# Designing a minibinder against the chromosome partition protein Smc

The next-to-last residue of this target is a leucine, a greasy side chain on a loose tail that a binder can cover. The target is the bacterial chromosome partition protein Smc, or one domain of it. Beside the leucine, the site offers a helical surface with alanines, an exposed tyrosine and several acidic residues. The structures and binding effects discussed here are all computed; none were measured.

Target sequence: MADTPALTERQQRAIAQAAATKNALLEAQQHLQHALGLPQTGREQRWADRVARELEAARKALDAHKMEVRGPGGLYEELRFDAPWLIPRVDQLVAQMDRVERELADLATEIRHVQDGDLRGLHHIRHDAERALAMLRDLLAREGDLVYERFNEPAALD

Starting minibinder: DFKEMKELLKKLAKLQKKIYKLSKDDDGDKKKASKLIEKFEAALKELEKKVEKAEKKSKKKDDKFLKKIKARITRLKALKAWFQPPQ

In silico complex, binder last:
């Protein structure tokens, strides 16, 4: 049994930087989820304005996480080079991230209609948002599984 | 000394596994997670102190073992950065 090699400084940086953007994204998601739960009745446009602000923050946080993990020296690049057997799972994360981005963009359009006074789609917004946020939480959980599986404590010292 | 370091590594690995499992639960007990993180930080600090002392006193034959311990600490710190948000 060979010794498990030490993590390189590049690997440590990729994990730490991805963790930072992930934590910012989780915080933005929690703020959006809170805003979605606020009362609508009698205040639909004010509710929509608040949700729109939190949604824009969440979209920016997701884009920052995407650029971090998929860019040069990012976590997904490190996983592809270091653990080629995980490439299909990394590709699944990329695809799901793109789906979440599309879902959040569609949600922004729905909210904009309410902000403009068109309340016809209002009753769908919470459901659509909760679906997108569930997909985001699943994405981040799967990402964490890759991190844990690749970097967890190795077998006992020999 | 080396036995104590091995026991601390075992404890840290168990704590990190529990923290990882709690991170997957949307309704996870935040108080339980916070308590586990505190225990992890204390054990990590103790282990790092023991490694530092051992390095100052180490004989040449001990260098390989201490290198393995430090590699394990680096892996634990990477998981800490991911699963244990700053408090």
């Amino acid at each position: 049994m060979a010794d498990t090699p030490a993590l390189t400084e590049r690997q440590q940086r990729a994990i730490a930087q991805a963790a930072a953007t992930k934590n910012a994204l989780l915080e933005a998601q929690q703020h959006l989820q809170h805003a979605l739960g606020l009362p609508q009745t009698g205040r639909e446009q004010r509710w929509a304005d608040r949700v729109a602000r939190e949604l824009e923050a969440a979209r920016k946080a997701l884009d920052a996480h995407k650029m971090e993990v998929r860019g040069p020296g990012g976590l997904y690049e490190e996983l592809r080079f270091d653990a080629p057997w995980l490439i299909p799972r990394v590709d699944q994360l990329v695809a799901q991230m793109d789906r979440v981005e599309r879902e959040l963009a569609d949600l922004a359009t729905e909210i904009r209609h309410v902000q403009d006074g068109d309340l016809r789609g209002l009753h769908h917004i919470r459901h659509d948002a909760e679906r997108a946020l569930a997909m985001l939480r699943d994405l981040l959980a799967r990402e964490g599984d890759l991190v844990y599986e690749r970097f967890n404590e190795p077998a006992a010292l020999d | 000394d080396f036995k104590e370091m091995k026991e601390l590594l075992k404890k840290l690995a168990k704590l990190q596994k529990k923290i990882y499992k709690l991170s997957k639960d949307d309704d996870g007990d935040k108080k339980k997670a916070s308590k586990l993180i505190e225990k992890f930080e204390a054990a990590l600090k103790e282990l790092e102190k023991k490694v530092e002392k051992a390095e100052k006193k180490s004989k040449k034959k001990d260098d390989k073992f201490l290198k393995k311990i430090k590699a394990r600490i680096t892996r634990l710190k990477a998981l800490k950065a991911w699963f244990q948000p700053p408090q």

In the starting model, binder helices 1 and 3 faced the target, while helix 2 pointed away. Binder Lys6, Phe65, Lys68, Ile69 and Arg72 surrounded target Leu157. Binder Trp82 lay across target Ala18, Ala19 and Val147, and binder Tyr20 and Lys24 met target Asp145. Each variant below was built on the best design so far.

## Asp26Ala/Phe65Leu/Ala71Arg/Phe83Trp

Binder Asp26, in a loop, formed a salt bridge with target Arg137. On helix 3, Phe65 covered target Leu157, Ala71 sat on target Ala6, and Phe83 packed against target Gly144 and Tyr148.

Predicted binding was strongly reduced, so the starting design stayed the best design so far. Ala26 lost the salt bridge, while Arg71 gained one with target Asp3. Trp83 kept Tyr148 but not Gly144; its larger ring system may have fitted less well, though the changes were not separated.

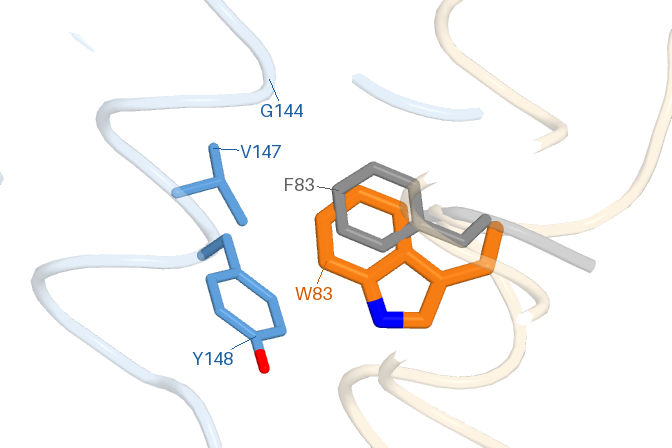
Close-up of Phe83Trp, with the old side chain gray, the new one orange and target Gly144, Val147 and Tyr148 blue. Throughout, dashed lines are the polar contacts of just the one model drawn; a bond that most other predictions lack is treated as absent in the text.

## Lys64Arg/Lys68Val/Leu79Met/Phe83Leu

All four positions are on binder helix 3. Lys64 was only near target Asp3, whereas Lys68 formed a salt bridge with it and packed on target Leu157. Leu79 covered target Val147, Tyr148, Phe151 and Asn152, and Phe83 again packed on Gly144 and Tyr148.

The predicted effect was strongly negative, and the variant was dropped. Met79 kept its neighbors, but Val68 lost the salt bridge and Leu83 had no steady contact. Losing the aromatic ring at position 83 probably contributed.

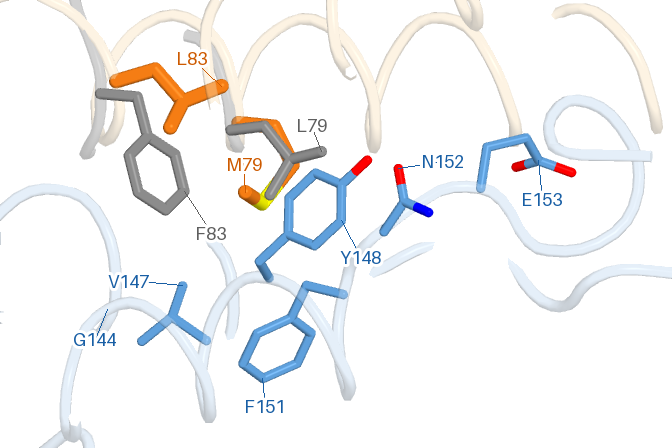
Close-up of Leu79Met and Phe83Leu, with target Gly144, Val147, Tyr148, Phe151, Asn152 and Glu153.

## Arg72Asn/Thr74Ile/Ala81Ile/Trp82Tyr

Binder Arg72 paired with target Glu153, packed on Leu157 and hydrogen-bonded to the backbone of Ala155. Thr74 touched target Leu7 and Gln12, and Ala81 was merely close to target Ala19. Trp82 packed broadly on the target helices, and its backbone hydrogen-bonded to target Lys22.

Predicted affinity was higher, and this variant became the best design so far. Tyr82 kept much of the packing and the backbone bond, and added a hydrogen bond to target Glu143. Asn72 still bonded to the Ala155 backbone without the salt bridge. A likely factor is that tyrosine pairs an aromatic ring with a polar group beside an acidic residue, but the changes arrived together.

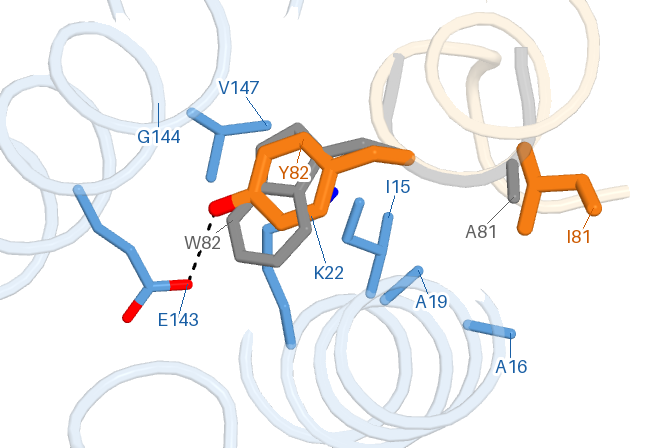
Close-up of Trp82Tyr and Ala81Ile, with target Ile15, Ala16, Ala19, Lys22, Glu143, Gly144 and Val147.

## Tyr20Asn/Asp27Trp/Gln84Leu

On binder helix 1, Tyr20 hydrogen-bonded to target Asp145 and packed on Asp145 and Tyr148. Loop residue Asp27 had no steady target contact, and Gln84 only grazed target Asn23.

Predicted binding was reduced, and the previous design was kept. Asn20 still touched Tyr148 but lost the hydrogen bond to Asp145, while the other two positions stayed as peripheral as before. The shorter, non-aromatic side chain at position 20 is the likeliest cause.

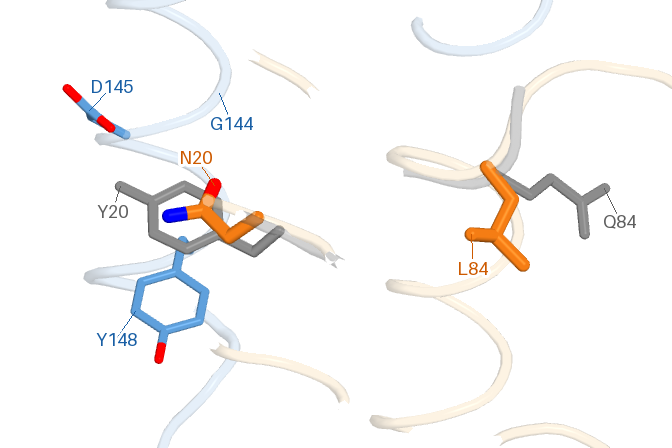
Close-up of Tyr20Asn and Gln84Leu, with target Gly144, Asp145 and Tyr148.

## Gln16Leu/Lys68Asn/Ile69Val

Binder Gln16 sat at the margin, near target Tyr148 and Asn152. Lys68 now packed on target Ala156 and Leu157 and hydrogen-bonded to the Ala156 backbone, and Ile69 packed on Leu157.

The predicted effect was positive, making this variant the best design so far. Asn68 kept the bond to the Ala156 backbone and packed on Ala155. Val69 came only loosely near Leu157, and Leu16 remained marginal. Elsewhere, binder Arg75 gained a hydrogen bond to target Asn152. These contacts do not clearly explain the gain.

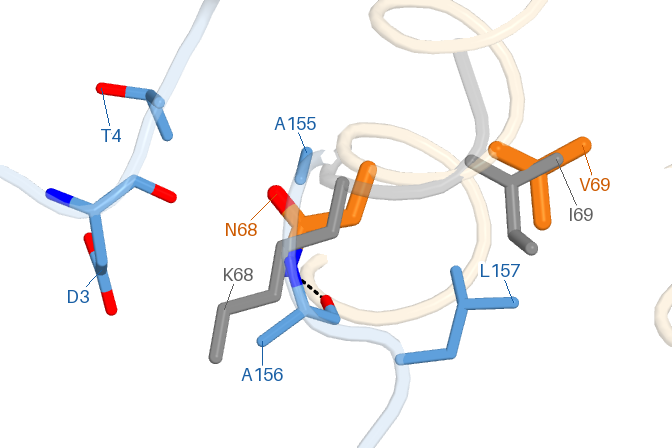
Close-up of Lys68Asn and Ile69Val, with target Asp3, Thr4, Ala155, Ala156 and Leu157.

## Ala71Trp/Ile74Trp/Tyr82Ile/Pro86Arg

Binder Ala71 sat lightly near target Ala6 and Ala155, and Ile74 packed on target Gln12. Tyr82 packed between the target helices and hydrogen-bonded to Glu143, while Pro86 covered target Asn23 and Glu27.

Predicted binding was strongly reduced, so nothing was carried forward. The modelled complex was too uncertain for its new contacts to be read. Ile82 lacks both the ring and the polar group of tyrosine, which may have hurt, but two added tryptophans could also have disturbed the fit.

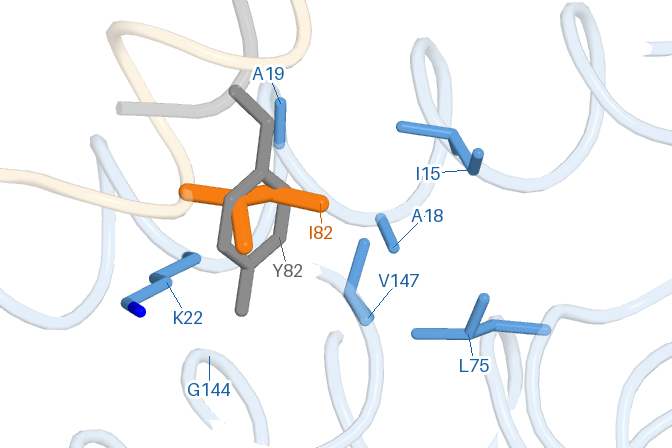
Close-up of Tyr82Ile, with target Ile15, Ala18, Ala19, Lys22, Leu75, Gly144 and Val147.

## Lys24Trp/Ile74Ala/Arg75His/Pro86Asn

Binder Lys24 formed a salt bridge with target Asp145, and Ile74 packed on Gln12. Arg75 ran along target Leu7 and Phe151 to Pro154, hydrogen-bonding to Asn152 and to the Glu153 backbone. Pro86 packed on Asn23 and Glu27.

Predicted affinity was much lower, and the best design so far did not change. Trp24 packed on target Lys22, Leu140 and Ala141 but could not replace the charge pairing. Ala74 made little contact, and Asn86 bonded to Asn23. His75 lost both hydrogen bonds; its shorter reach is a plausible contributor.

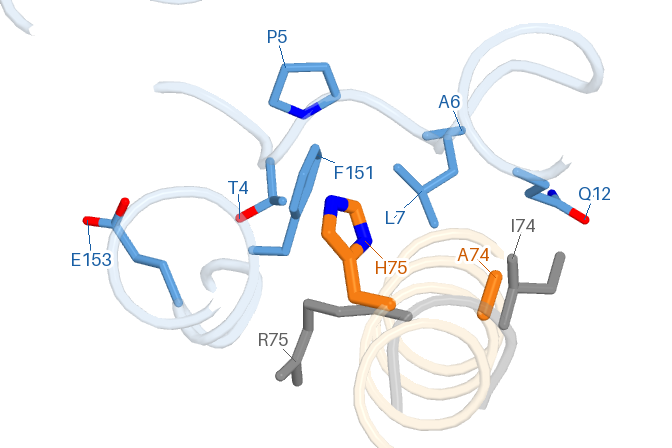
Close-up of Arg75His and Ile74Ala, with target Thr4, Pro5, Ala6, Leu7, Gln12, Phe151 and Glu153.

## Lys17Glu/Lys24Arg/Lys35Ala

Binder Lys17 lay at the edge near target Tyr148, Lys24 paired with target Asp145, and Lys35 on helix 2 had no steady target contact.

Predicted binding was essentially unchanged, so the variant was not adopted. Arg24 kept the salt bridge, as expected when one positive charge replaces another, and the other two positions stayed marginal or away from the target.

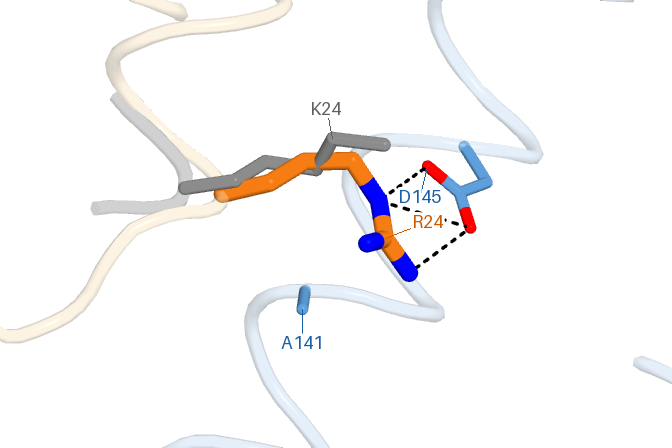
Close-up of Lys24Arg, with target Ala141 and Asp145.

## Tyr20Leu/Lys64Arg/Arg75Tyr/Leu79Tyr

Binder Tyr20 hydrogen-bonded to target Asp145 and packed on Tyr148, and Lys64 now formed a salt bridge with target Asp3. Arg75 held the stretch from Phe151 to Pro154, and Leu79 packed on Phe151 and Asn152.

The predicted effect was strongly negative, leaving the earlier design in place. No trustworthy arrangement of the complex emerged, so the new contacts are unknown. Removing the positive charge at 75 and the polar ring at 20 may both have mattered.

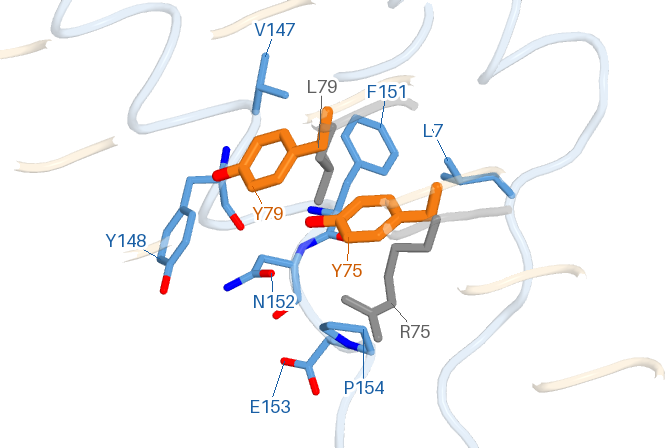
Close-up of Arg75Tyr and Leu79Tyr, with target Leu7, Val147, Tyr148, Phe151, Asn152, Glu153 and Pro154.

## Asp1Ser/Leu9Val/Asn68Lys/Ile81Ala

Binder Asp1 had no steady target contact, Leu9 packed on target Leu157, and Ile81 only skirted Ala16 and Ala19. Asn68 packed on Ala155 and hydrogen-bonded to the Ala156 backbone.

Predicted affinity barely moved, and the variant was set aside. Val9 still covered Leu157. Lys68 exchanged its hydrogen bond for a salt bridge with target Asp3, a swap of one polar interaction for another that may explain the even result.

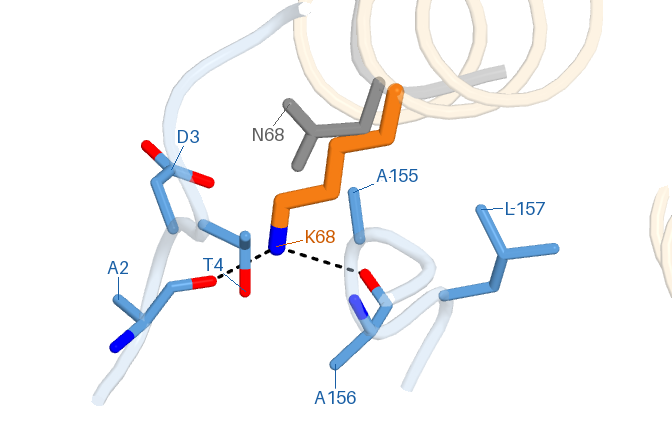
Close-up of Asn68Lys, with target Ala2, Asp3, Thr4, Ala155, Ala156 and Leu157.

## Tyr20Leu/Arg75His/Phe83Asn/Pro86Ser

Binder Tyr20 and Arg75 held the contacts described above. Phe83 packed on target Gly144, Val147 and Tyr148, and Pro86 on Asn23 and Glu27.

Predicted binding was strongly reduced, and the variant was rejected. Leu20 touched Tyr148 without the Asp145 bond, His75 kept Leu7 and bonded to the Phe151 backbone, and Ser86 kept only Asn23. Asn83 was left beside Lys22, so a small polar group probably could not replace the phenylalanine ring.

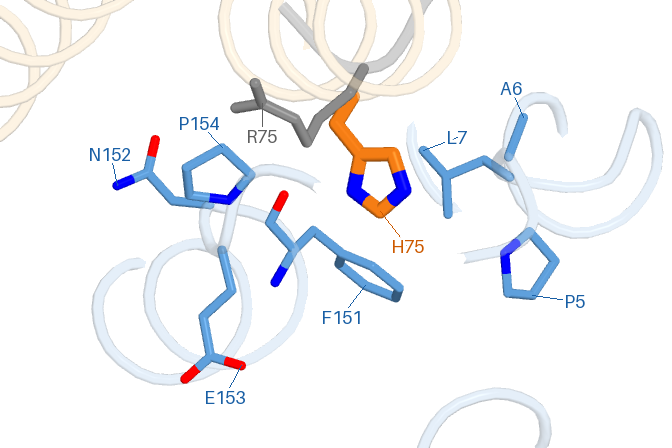
Close-up of Arg75His, with target Pro5, Ala6, Leu7, Phe151, Asn152, Glu153 and Pro154.

## Leu9Val/Asp26Gly/Lys39Glu/Lys64Glu

Binder Leu9 packed on target Leu157, Asp26 paired with target Arg137, and Lys64 paired with Asp3. Lys39, on helix 2, had no steady target contact.

Predicted binding was about the same, and the change was not carried forward. Val9 kept Leu157, but both salt bridges disappeared. Being exposed at the edge, they may add little overall.

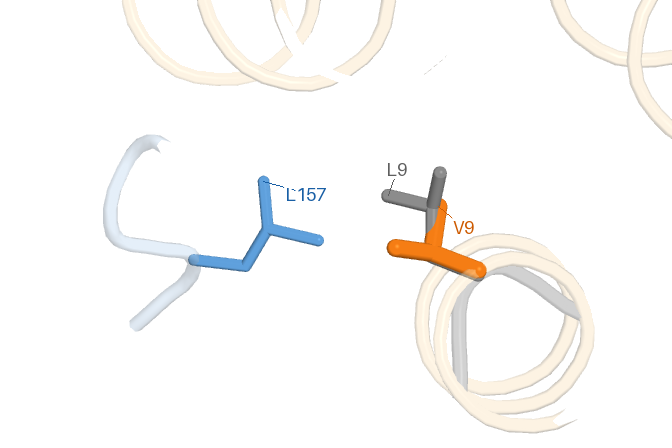
Close-up of Leu9Val, with target Leu157.

## Lys6Arg/Asn72Asp/Arg75Thr/Leu79Ile

Binder Lys6 packed on target Leu157, and Asn72 hydrogen-bonded to the Ala155 backbone. Arg75 and Leu79 covered the stretch around Phe151 and Asn152.

Predicted affinity was lower, so the variant was discarded. Arg6 and Ile79 kept their neighbors, and Asp72 bonded to the backbones of Ala155 and Ala156. Thr75 retained only Leu7, and this short, uncharged side chain is the likeliest weak point.

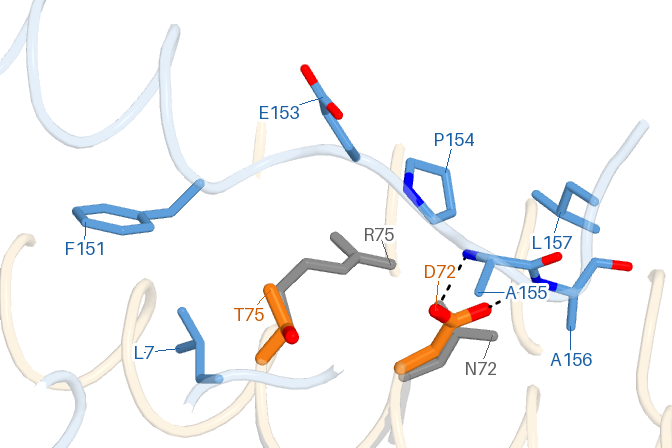
Close-up of Arg75Thr and Asn72Asp, with target Leu7, Phe151, Glu153, Pro154, Ala155, Ala156 and Leu157.

## Gly28Ser/Lys45Glu/Ser58Ala

None of these binder residues, two in loops and one on helix 2, had steady target contact.

The predicted effect was neutral, and the best design so far stood. The new residues also stayed clear of the target, which fits the result.

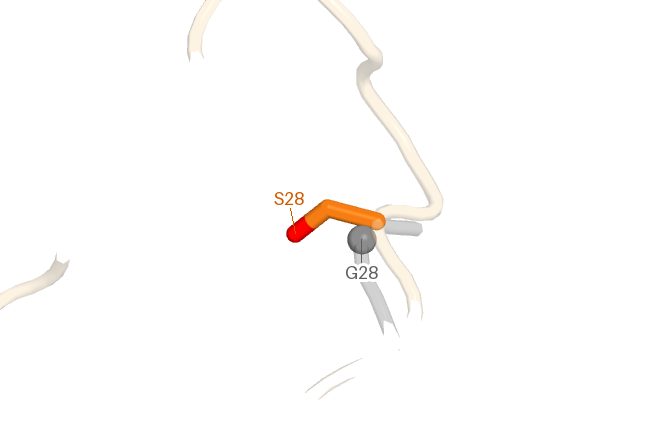
Close-up of Gly28Ser, with no target residue close enough to be drawn.

## Asn68Val/Asn72Leu/Arg75Lys/Phe83Ser

Binder Asn68 and Asn72 hydrogen-bonded to the backbones of target Ala156 and Ala155. Arg75 held its usual stretch, and Phe83 packed on Gly144, Val147 and Tyr148.

Predicted binding was strongly reduced, and the variant was not kept. The model gave no dependable contacts. Val68 and Leu72 cannot form side-chain hydrogen bonds, and Ser83 has no ring, so several losses may have combined.

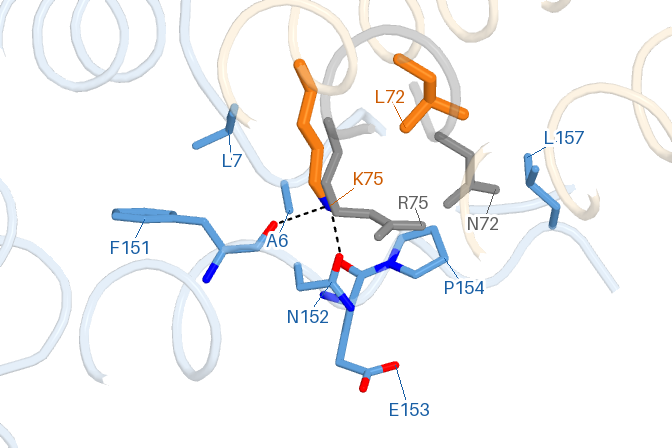
Close-up of Arg75Lys and Asn72Leu, with target Ala6, Leu7, Phe151, Asn152, Glu153, Pro154 and Leu157.

## The overall best design

The overall best was the design carrying Gln16Leu/Lys68Asn/Ile69Val on top of Arg72Asn/Thr74Ile/Ala81Ile/Trp82Tyr. Its predicted binding was much improved over the start.

Final sequence: DFKEMKELLKKLAKLLKKIYKLSKDDDGDKKKASKLIEKFEAALKELEKKVEKAEKKSKKKDDKFLKNVKANIIRLKALKIYFQPPQ

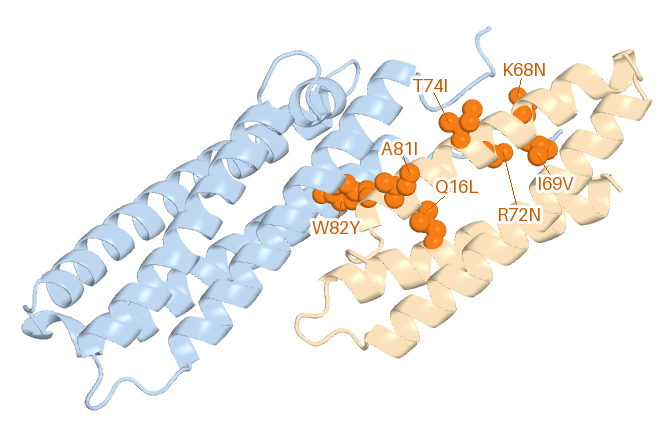
The whole final complex, with the target pale blue, the binder pale orange and the side chains that differ from the start as orange spheres.

## What this target wants from a binder

The predictions favor an aromatic residue with a polar group at binder position 82, where tyrosine packs between the target helices and reaches Glu143. They favor phenylalanine at 83, since every replacement tried there came in a strongly weakened variant, and tyrosine at 20, facing Asp145 and Tyr148. Arginine looks best at 75: histidine, tyrosine, threonine and lysine all appeared in weaker variants, though never alone.

Position 24 wants a positive charge for Asp145, and lysine and arginine seem interchangeable. Along the target's tail, asparagine at 72 suits the exposed backbone, while 68 accepts asparagine or lysine. Near Leu157, position 9 tolerates leucine or valine. Leucine at 79 is the safest choice, although its replacements were never isolated.

The predictions advise against stripping the ring from 82 or 83, or putting greasy residues at 68 and 72. Tryptophan at 24, 71 or 74 is also suspect, with the same doubt about combined changes. The salt bridges from 26 and 64 appear dispensable, and positions facing away from the target offer little to gain.